# Designing a minibinder against a bS18 acetyltransferase

A tryptophan on a strand offers its broad ring at the middle of this site, surrounded by nonpolar side chains and several glutamates. It belongs to the target, the [ribosomal protein bS18]-alanine N-acetyltransferase from Thermodesulfobacteriota. All structures and outcomes here are computer predictions, and none has been measured.

The target sequence is: MKWCLRQMTASDLPQVVAIERSCYPQPWSVDLFQREFDNPLAQLFVCACQDDVIGYLCLWNIAGEVEIHNVATSPQWQRKGVAALLMQALWDYIDKHQIVDRAFLEVRCSNHAAIHLYEKHLFRVTDCRKGYYSNGDGEDALLMCWQRTMD

The starting minibinder, 68 residues long, is: MSRIEEVRRRLRRLMRERREAGHPVYSPVGFLLRSMDRVLDYLEAVDSPLEEPLLDYIEARIDIVAAE

Predicted complex (target, then binder):
């Protein structure tokens, strides 16, 4: 059974939101995901196994600067290569859109698996942001950036 | 006051109100809000045909986050 990359559709949202809620303490709501289909900057991908969404990637392209907003793998499919396939969707997009000269993201400092994945894909830490949560549960975040380096 | 300035004031007020209410700054929603602020920077710097649809999108996003 092959996993495939395809564009996200509105029918994917129940499964996407379930993954989002399992992976993020402050997830996007279904309403926020729904409105992304109206965002002229957005590119929305899913990794699917038949009818099952097993991962997704949401990015914006702002005049050649890519922001990775959401990238997650279903907990049952983690550490099985889904994240690498989602990164391939990012690289296929960047290769197709030569105007893109950098990409960046935020990742929680404790998410060592994601940080290592991004480092393997030539993202580098460019900043560390201190957590400023009034409830005391704030965690520092890393800004990681990839930059196109050659012709 | 321009529409970009008006939308930015609404966005910055929402971000401040969320921080005061104890919402984490560094979260998928937090990143979304800061990214919309960067889109406003882009719209101030260039004359984009996407200005009105992006301002409409940002305003709608502010309303959704504020209601949640």
């Amino acid at each position: 059974m092959k996993w495939c990359l395809r564009q996200m559709t509105a029918s994917d949202l129940p499964q996407v939101v379930a993954i989002e809620r399992s992976c993020y303490p402050q997830p996007w709501s279904v309403d926020l995901f729904q409105r992304e289909f109206d965002n002229p900057l957005a590119q929305l991908f899913v990794c699917a196994c038949q009818d099952d969404v097993i991962g997704y990637l949401c990015l914006w392209n702002i005049a050649g600067e890519v922001e990775i907003h959401n990238v997650a793998t279903s907990p049952q499919w983690q550490r099985k290569g889904v994240a690498a396939l989602l990164m391939q969707a990012l690289w296929d997009y960047i290769d197709k859109h030569q105007i893109v000269d950098r990409a960046f993201l935020e990742v929680r400092c404790s998410n060592h698996a994601a940080i290592h994945l991004y480092e393997k894909h030539l993202f580098r830490v460019t900043d560390c942001r201190k957590g400023y949560y009034s409830n005391g549960d704030g965690e520092d975040a890393l800004l990681m950036c990839w930059q196109r380096t050659m012709d | 006051m321009s529409r970009i300035e008006e939308v930015r004031r609404r966005l910055r007020r929402l971000m401040r109100e969320r921080r005061e209410a104890g919402h984490p700054v560094y979260s998928p929603v937090g990143f979304l809000l800061r990214s919309m602020d960067r889109v406003l920077d882009y719209l101030e710097a260039v004359d984009s045909p996407l200005e009105e649809p992006l301002l409409d999108y940002i305003e709608a996003r502010i309303d959704i986050v504020a209601a949640e």

That central tryptophan is target W60, and the binder approaches it with helices 2 and 3. Each candidate carries two mutations, always in the binder, and is compared with the parent, the best design up to that point.

## The contact helices and the loop before them

What happens with L54→Y and I64→L, both in helix 3? Computed binding goes down. Binder position 54 still meets target P40 and L41, and position 64 still meets target D31, L32 and R35. Binder L50, however, loses target P40, perhaps because the larger tyrosine crowds its neighbor.

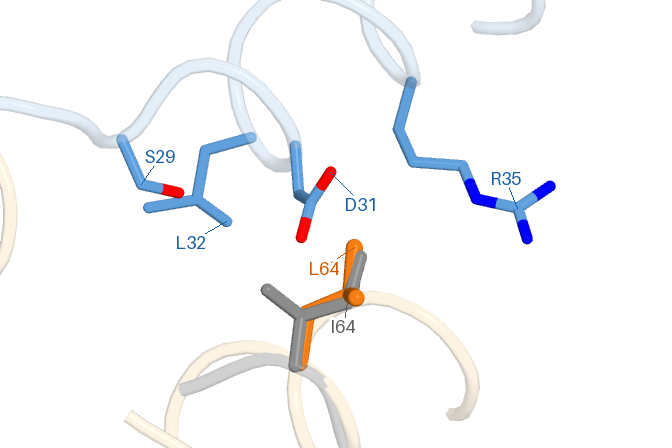
I64→L beside target D31, L32 and R35, with the old side chain in gray, the new one in orange and the target's residues in blue. Each close-up shows one of several predicted models, with close polar atoms joined by dashes; the text follows the consensus of the predictions, so the two can differ.

How do F31→K and M36→F fare in helix 2? They are predicted to destabilize the complex. Binder F31 lies against target E67, H69, F104 and E106, whereas lysine keeps only H69 and E106 and forms no salt bridge. Position 36 stays on target W60. A flexible chain may cover this patch less well than a ring.

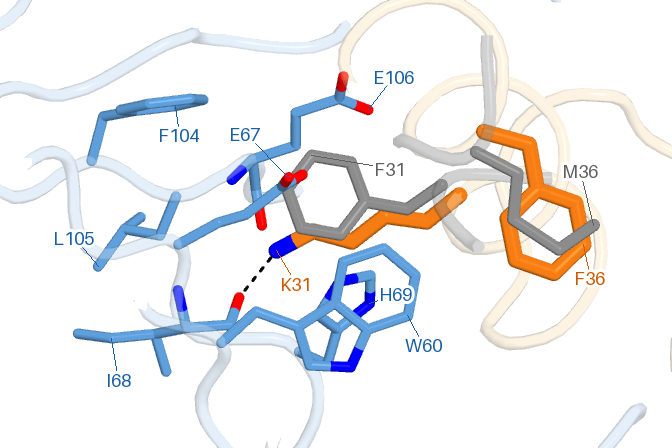
F31→K and M36→F among target W60, E67, H69, F104 and E106.

What about S27→L in the loop before helix 2, together with L54→V? The pair is computed to be unfavorable. Position 27 trades target Q26 for E106 and V107, while the shorter valine still reaches target P40 and L41. Gaining nonpolar contact does not guarantee a gain overall, and these contacts leave the cause open.

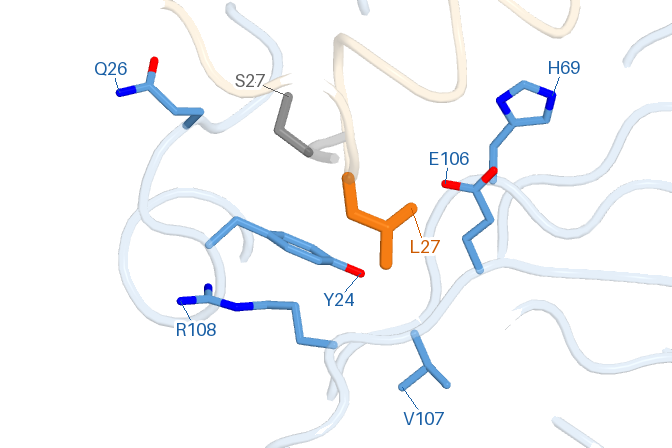
S27→L with target Q26, E106 and V107.

Does it matter if the loop takes G22→A and helix 2 takes M36→Q? This candidate is a poorer predicted binder. Alanine only grazes target N135, where glycine has no steady contact. Glutamine rests on target W60 as methionine does, though a polar amide may suit the ring less well. Nearby, binder L32 loses touch with target L32.

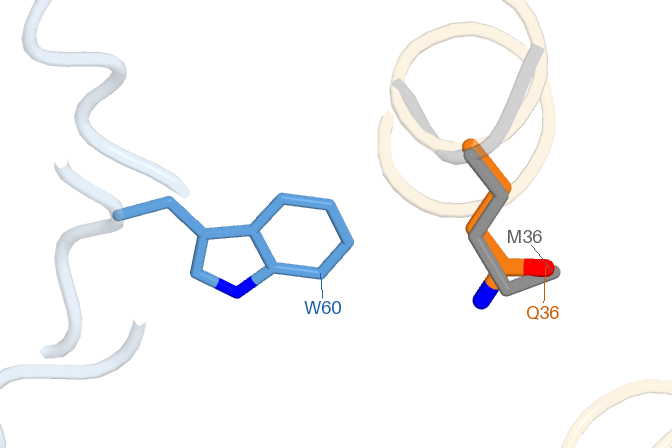
M36→Q next to target W60.

What follows from Y26→W in the loop, paired with L54→S? The predicted effect is deleterious. Tryptophan keeps target A141 but gives up the tyrosine's contact with target E106, and serine only brushes target P40 and L41. Both sites lose contact, so either could be responsible.

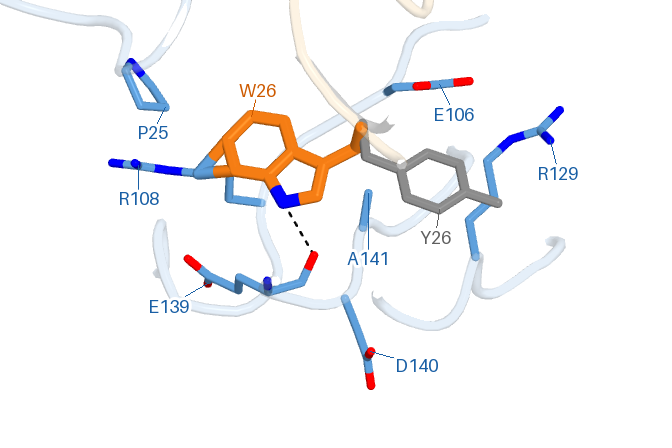
Y26→W near target E106 and A141.

Where does E20→Y in helix 1, combined with I64→V, leave the design? Computed binding is about unchanged, and the parent stays. Binder position 20 has no steady target contact with either side chain. Valine meets target D31, L32 and R35 just as isoleucine does, suggesting that the extra carbon is dispensable.

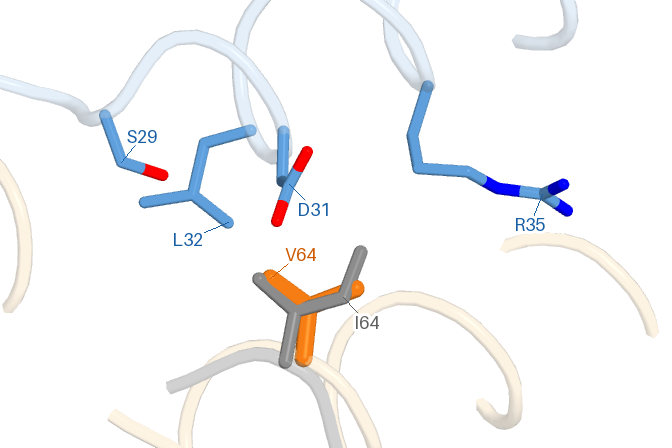
I64→V beside target D31, L32 and R35.

## Around target W28 and E36

What do P28→K, at the start of helix 2, and R61→Q, in helix 3, bring? They are predicted to stabilize the complex, and this candidate becomes the parent. Proline touches target Y24 and makes a backbone hydrogen bond to target W28. Lysine lies along both rings, forms a salt bridge with target E20, and hydrogen-bonds to target N70 and the H69 backbone.

Glutamine gives up the arginine's salt bridge to target E36, but escapes the like charge of target R35 and keeps the hydrogen bond to the target L32 backbone. Either mutation could account for the gain.

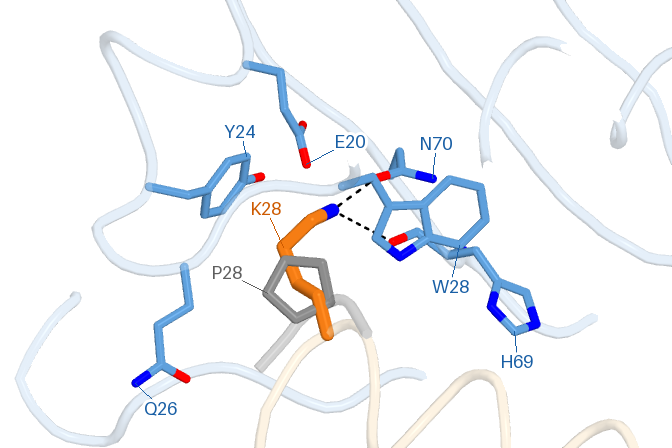
P28→K among target E20, Y24, W28, H69 and N70.

What if K28→P restores the proline while L32→K puts a lysine further along helix 2? The combination is predicted to be neutral and is not kept. The salt bridge to target E20 disappears. Binder K32 forms one with target E36, leaving target L32 but staying on target W28 and W60. One charge pair may be compensating for the other.

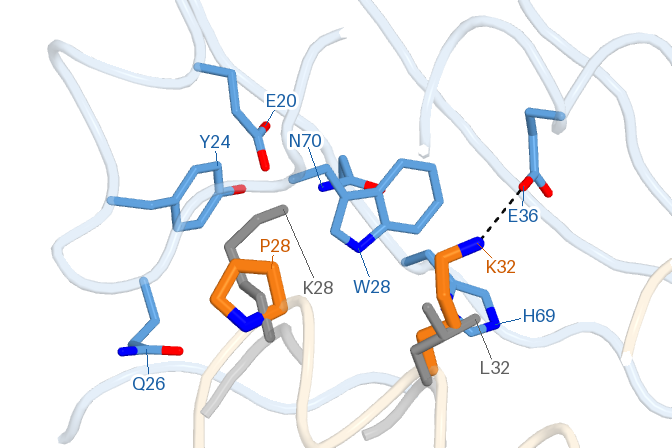
K28→P and L32→K with target E20, Y24, W28 and E36.

How does the parent respond to R19→L in helix 1 and Q61→K? Computed binding holds about level, so neither carries forward. Leucine has a fainter contact with target Y133 than arginine has. Lysine keeps the glutamine's contacts and adds a salt bridge to target E36, a benefit that the nearby positive charge of target R35 might offset.

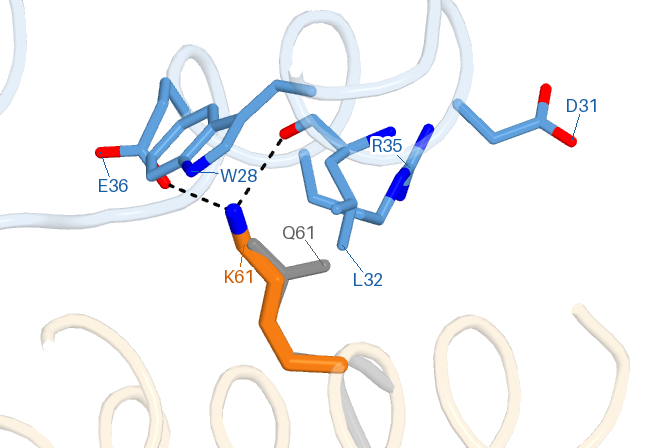
Q61→K beside target L32, R35 and E36.

What comes of two aromatic substitutions, R19→W and L32→F? They make little predicted difference, and the parent stands. Tryptophan adds target Y132 to the contact with Y133, and phenylalanine meets target W28, L32 and W60 as leucine does. Meanwhile binder K28 loses target W28, and binder S35 loses its hydrogen bond to target H69, so gains and losses may cancel.

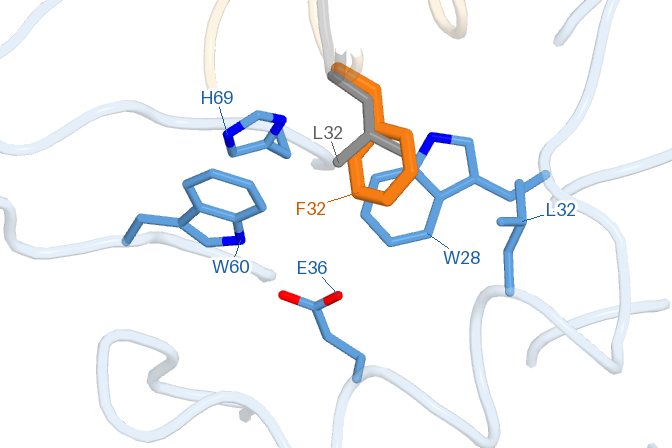
L32→F among target W28, L32 and W60.

And the conservative pair K28→R and F31→Y? This is about as good a predicted binder as the parent, which remains in place. Arginine preserves the salt bridge to target E20. Tyrosine stays on target H69 and E106, loses F104, and hydrogen-bonds to the target I68 backbone. The essential chemistry, a positive charge and a ring, appears to survive.

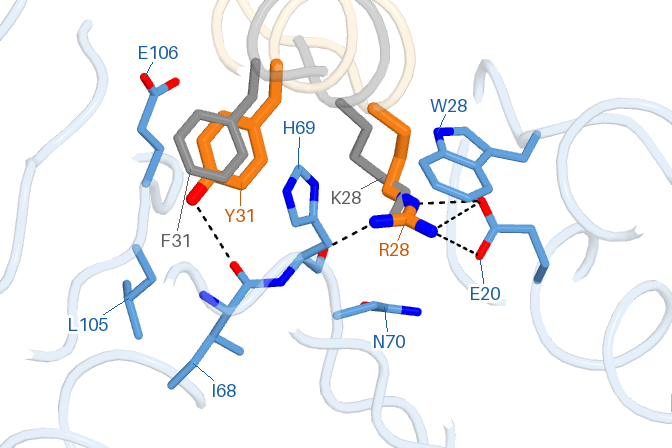
K28→R and F31→Y with target E20, W28, I68, H69 and E106.

What is the effect of L32→M together with I64→V? Computed binding goes up, and this becomes the parent. Methionine keeps target W28, L32 and W60 and also reaches target E36, while valine retains the isoleucine's partners. Binder Y26 gains target G131, although binder K28 loses its hydrogen bonds. Since I64→V appeared earlier in a neutral pair, the flexible methionine is the likelier contributor, but neither is tested alone.

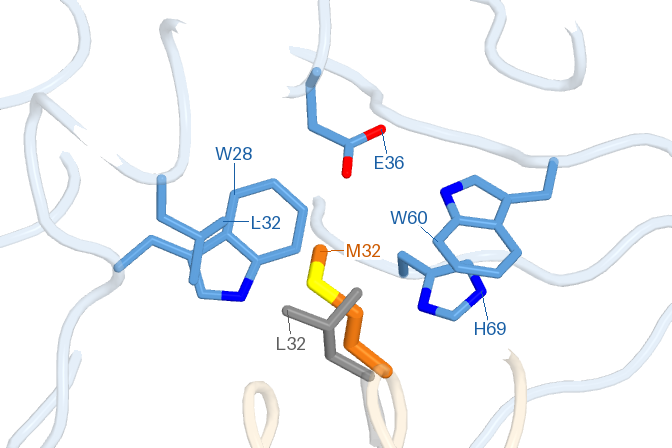
L32→M among target W28, L32, E36 and W60.

## The charged rim and the face of helix 2

How do Y26→D in the loop and Y42→W in helix 2 work out? They are computed to be unfavorable. Binder Y26 spreads across target E106, R129, K130, G131 and A141. Aspartate exchanges all that for a salt bridge with target R108, close to the like charge of target E139. Tryptophan adds target I62 to the contact with A63. The lost tyrosine surface probably outweighs these additions.

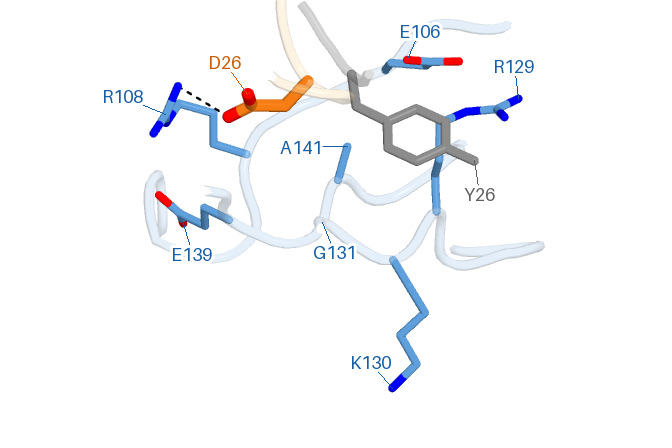
Y26→D near target E106, R108, R129, E139 and A141.

What happens when V29→E in helix 2 and Q61→D introduce acids? Computed binding falls. Glutamate settles against target L32, which valine only skims. Aspartate loses the glutamine's contacts with target L32 and R35, and replaces a hydrogen bond to target E36 with a like-charge approach. It is plausibly both too short and wrongly charged for this spot.

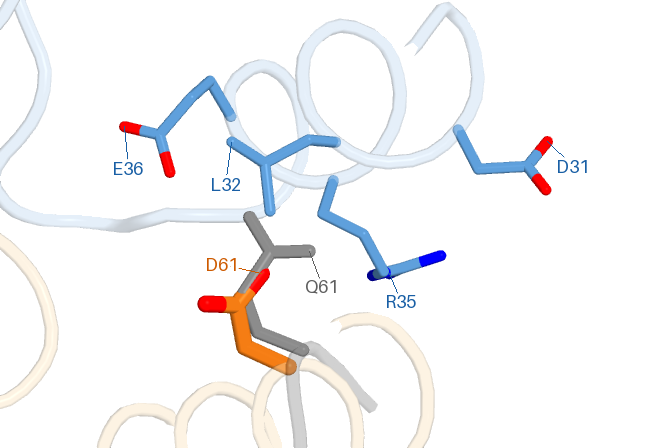
Q61→D beside target L32, R35 and E36.

What do K28→F and M32→W do to the design? They are predicted to destabilize the complex severely. Phenylalanine sits against target E20 with no charge to pair with it, and loses target Y24. Tryptophan exchanges target E36 for H69. The earlier candidate with P28 and K32 also lacks the E20 salt bridge yet holds level, so crowding by two bulky rings, or having no positive charge at either position, may matter too.

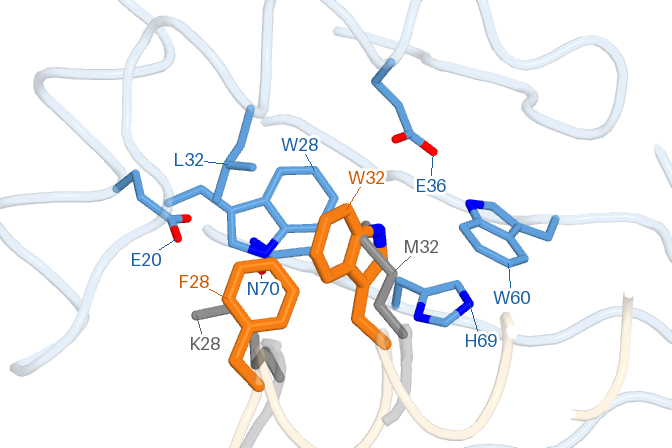
K28→F and M32→W among target E20, W28, E36, W60 and H69.

How does F31→Y fare alongside R38→D, also in helix 2? The pair is predicted to be deleterious. Tyrosine keeps target H69 and E106, swaps E67 for L105, and hydrogen-bonds to the target F104 backbone. Aspartate replaces the salt bridge to target E67 with a negative charge near target E65 and E67. As F31→Y was tolerated in another pair, the charge reversal is the stronger suspect.

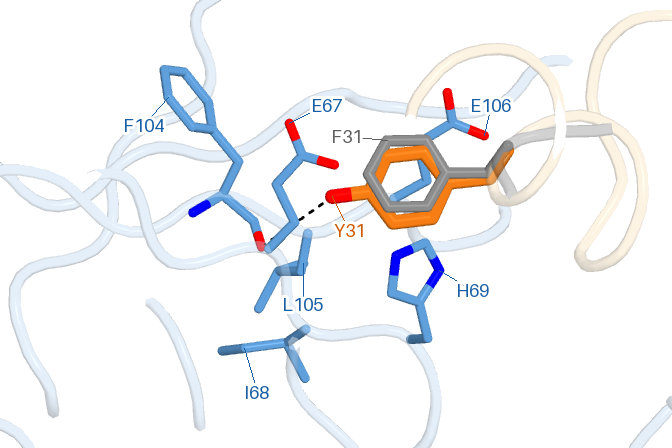
F31→Y with target E67, H69, F104, L105 and E106.

## The whole interface

The best design carries P28→K, L32→M, R61→Q and I64→V. It is a far better predicted binder than the start, and its interface is modelled with confidence.

Its sequence is: MSRIEEVRRRLRRLMRERREAGHPVYSKVGFMLRSMDRVLDYLEAVDSPLEEPLLDYIEAQIDVVAAE

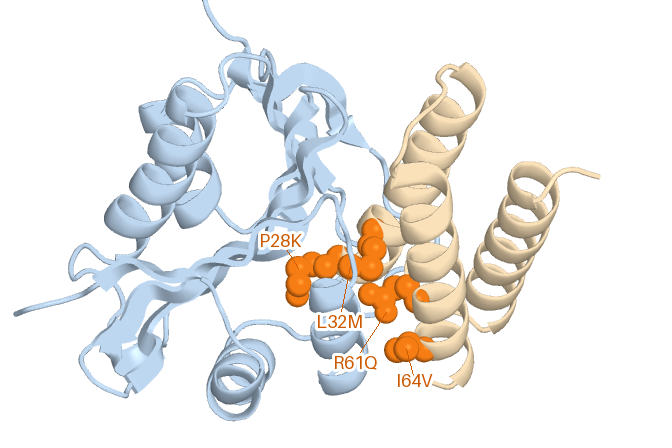
The final complex, with the target in pale blue, the binder in pale orange and side chains that differ from the start as orange spheres.

The predictions favor a nonpolar center, with binder M32, M36 and V39 covering target W60. Methionine suits position 32, where leucine and phenylalanine are also workable. They favor an aromatic ring at binder position 31 against target H69 and E106, and tyrosine at position 26 along the target's R129 to G131 stretch.

Around that center, the favored designs answer target glutamates with positive side chains: lysine or arginine at binder position 28 for target E20, and R38 for target E67. Binder R34, never varied, pairs with target E106.

On helix 3, the predictions favor leucine at position 54 against target P40 and L41, glutamine or lysine at 61 near target E36, and valine or isoleucine at 64. Binder Y57, also never varied, hydrogen-bonds to target E36 and N39.

Because mutations come in pairs, the cautions are inferences. The predictions argue against aspartate at binder positions 26, 38 and 61, against swapping out L54 or M36 for the residues tried, and most strongly against bulky rings at 28 and 32 together.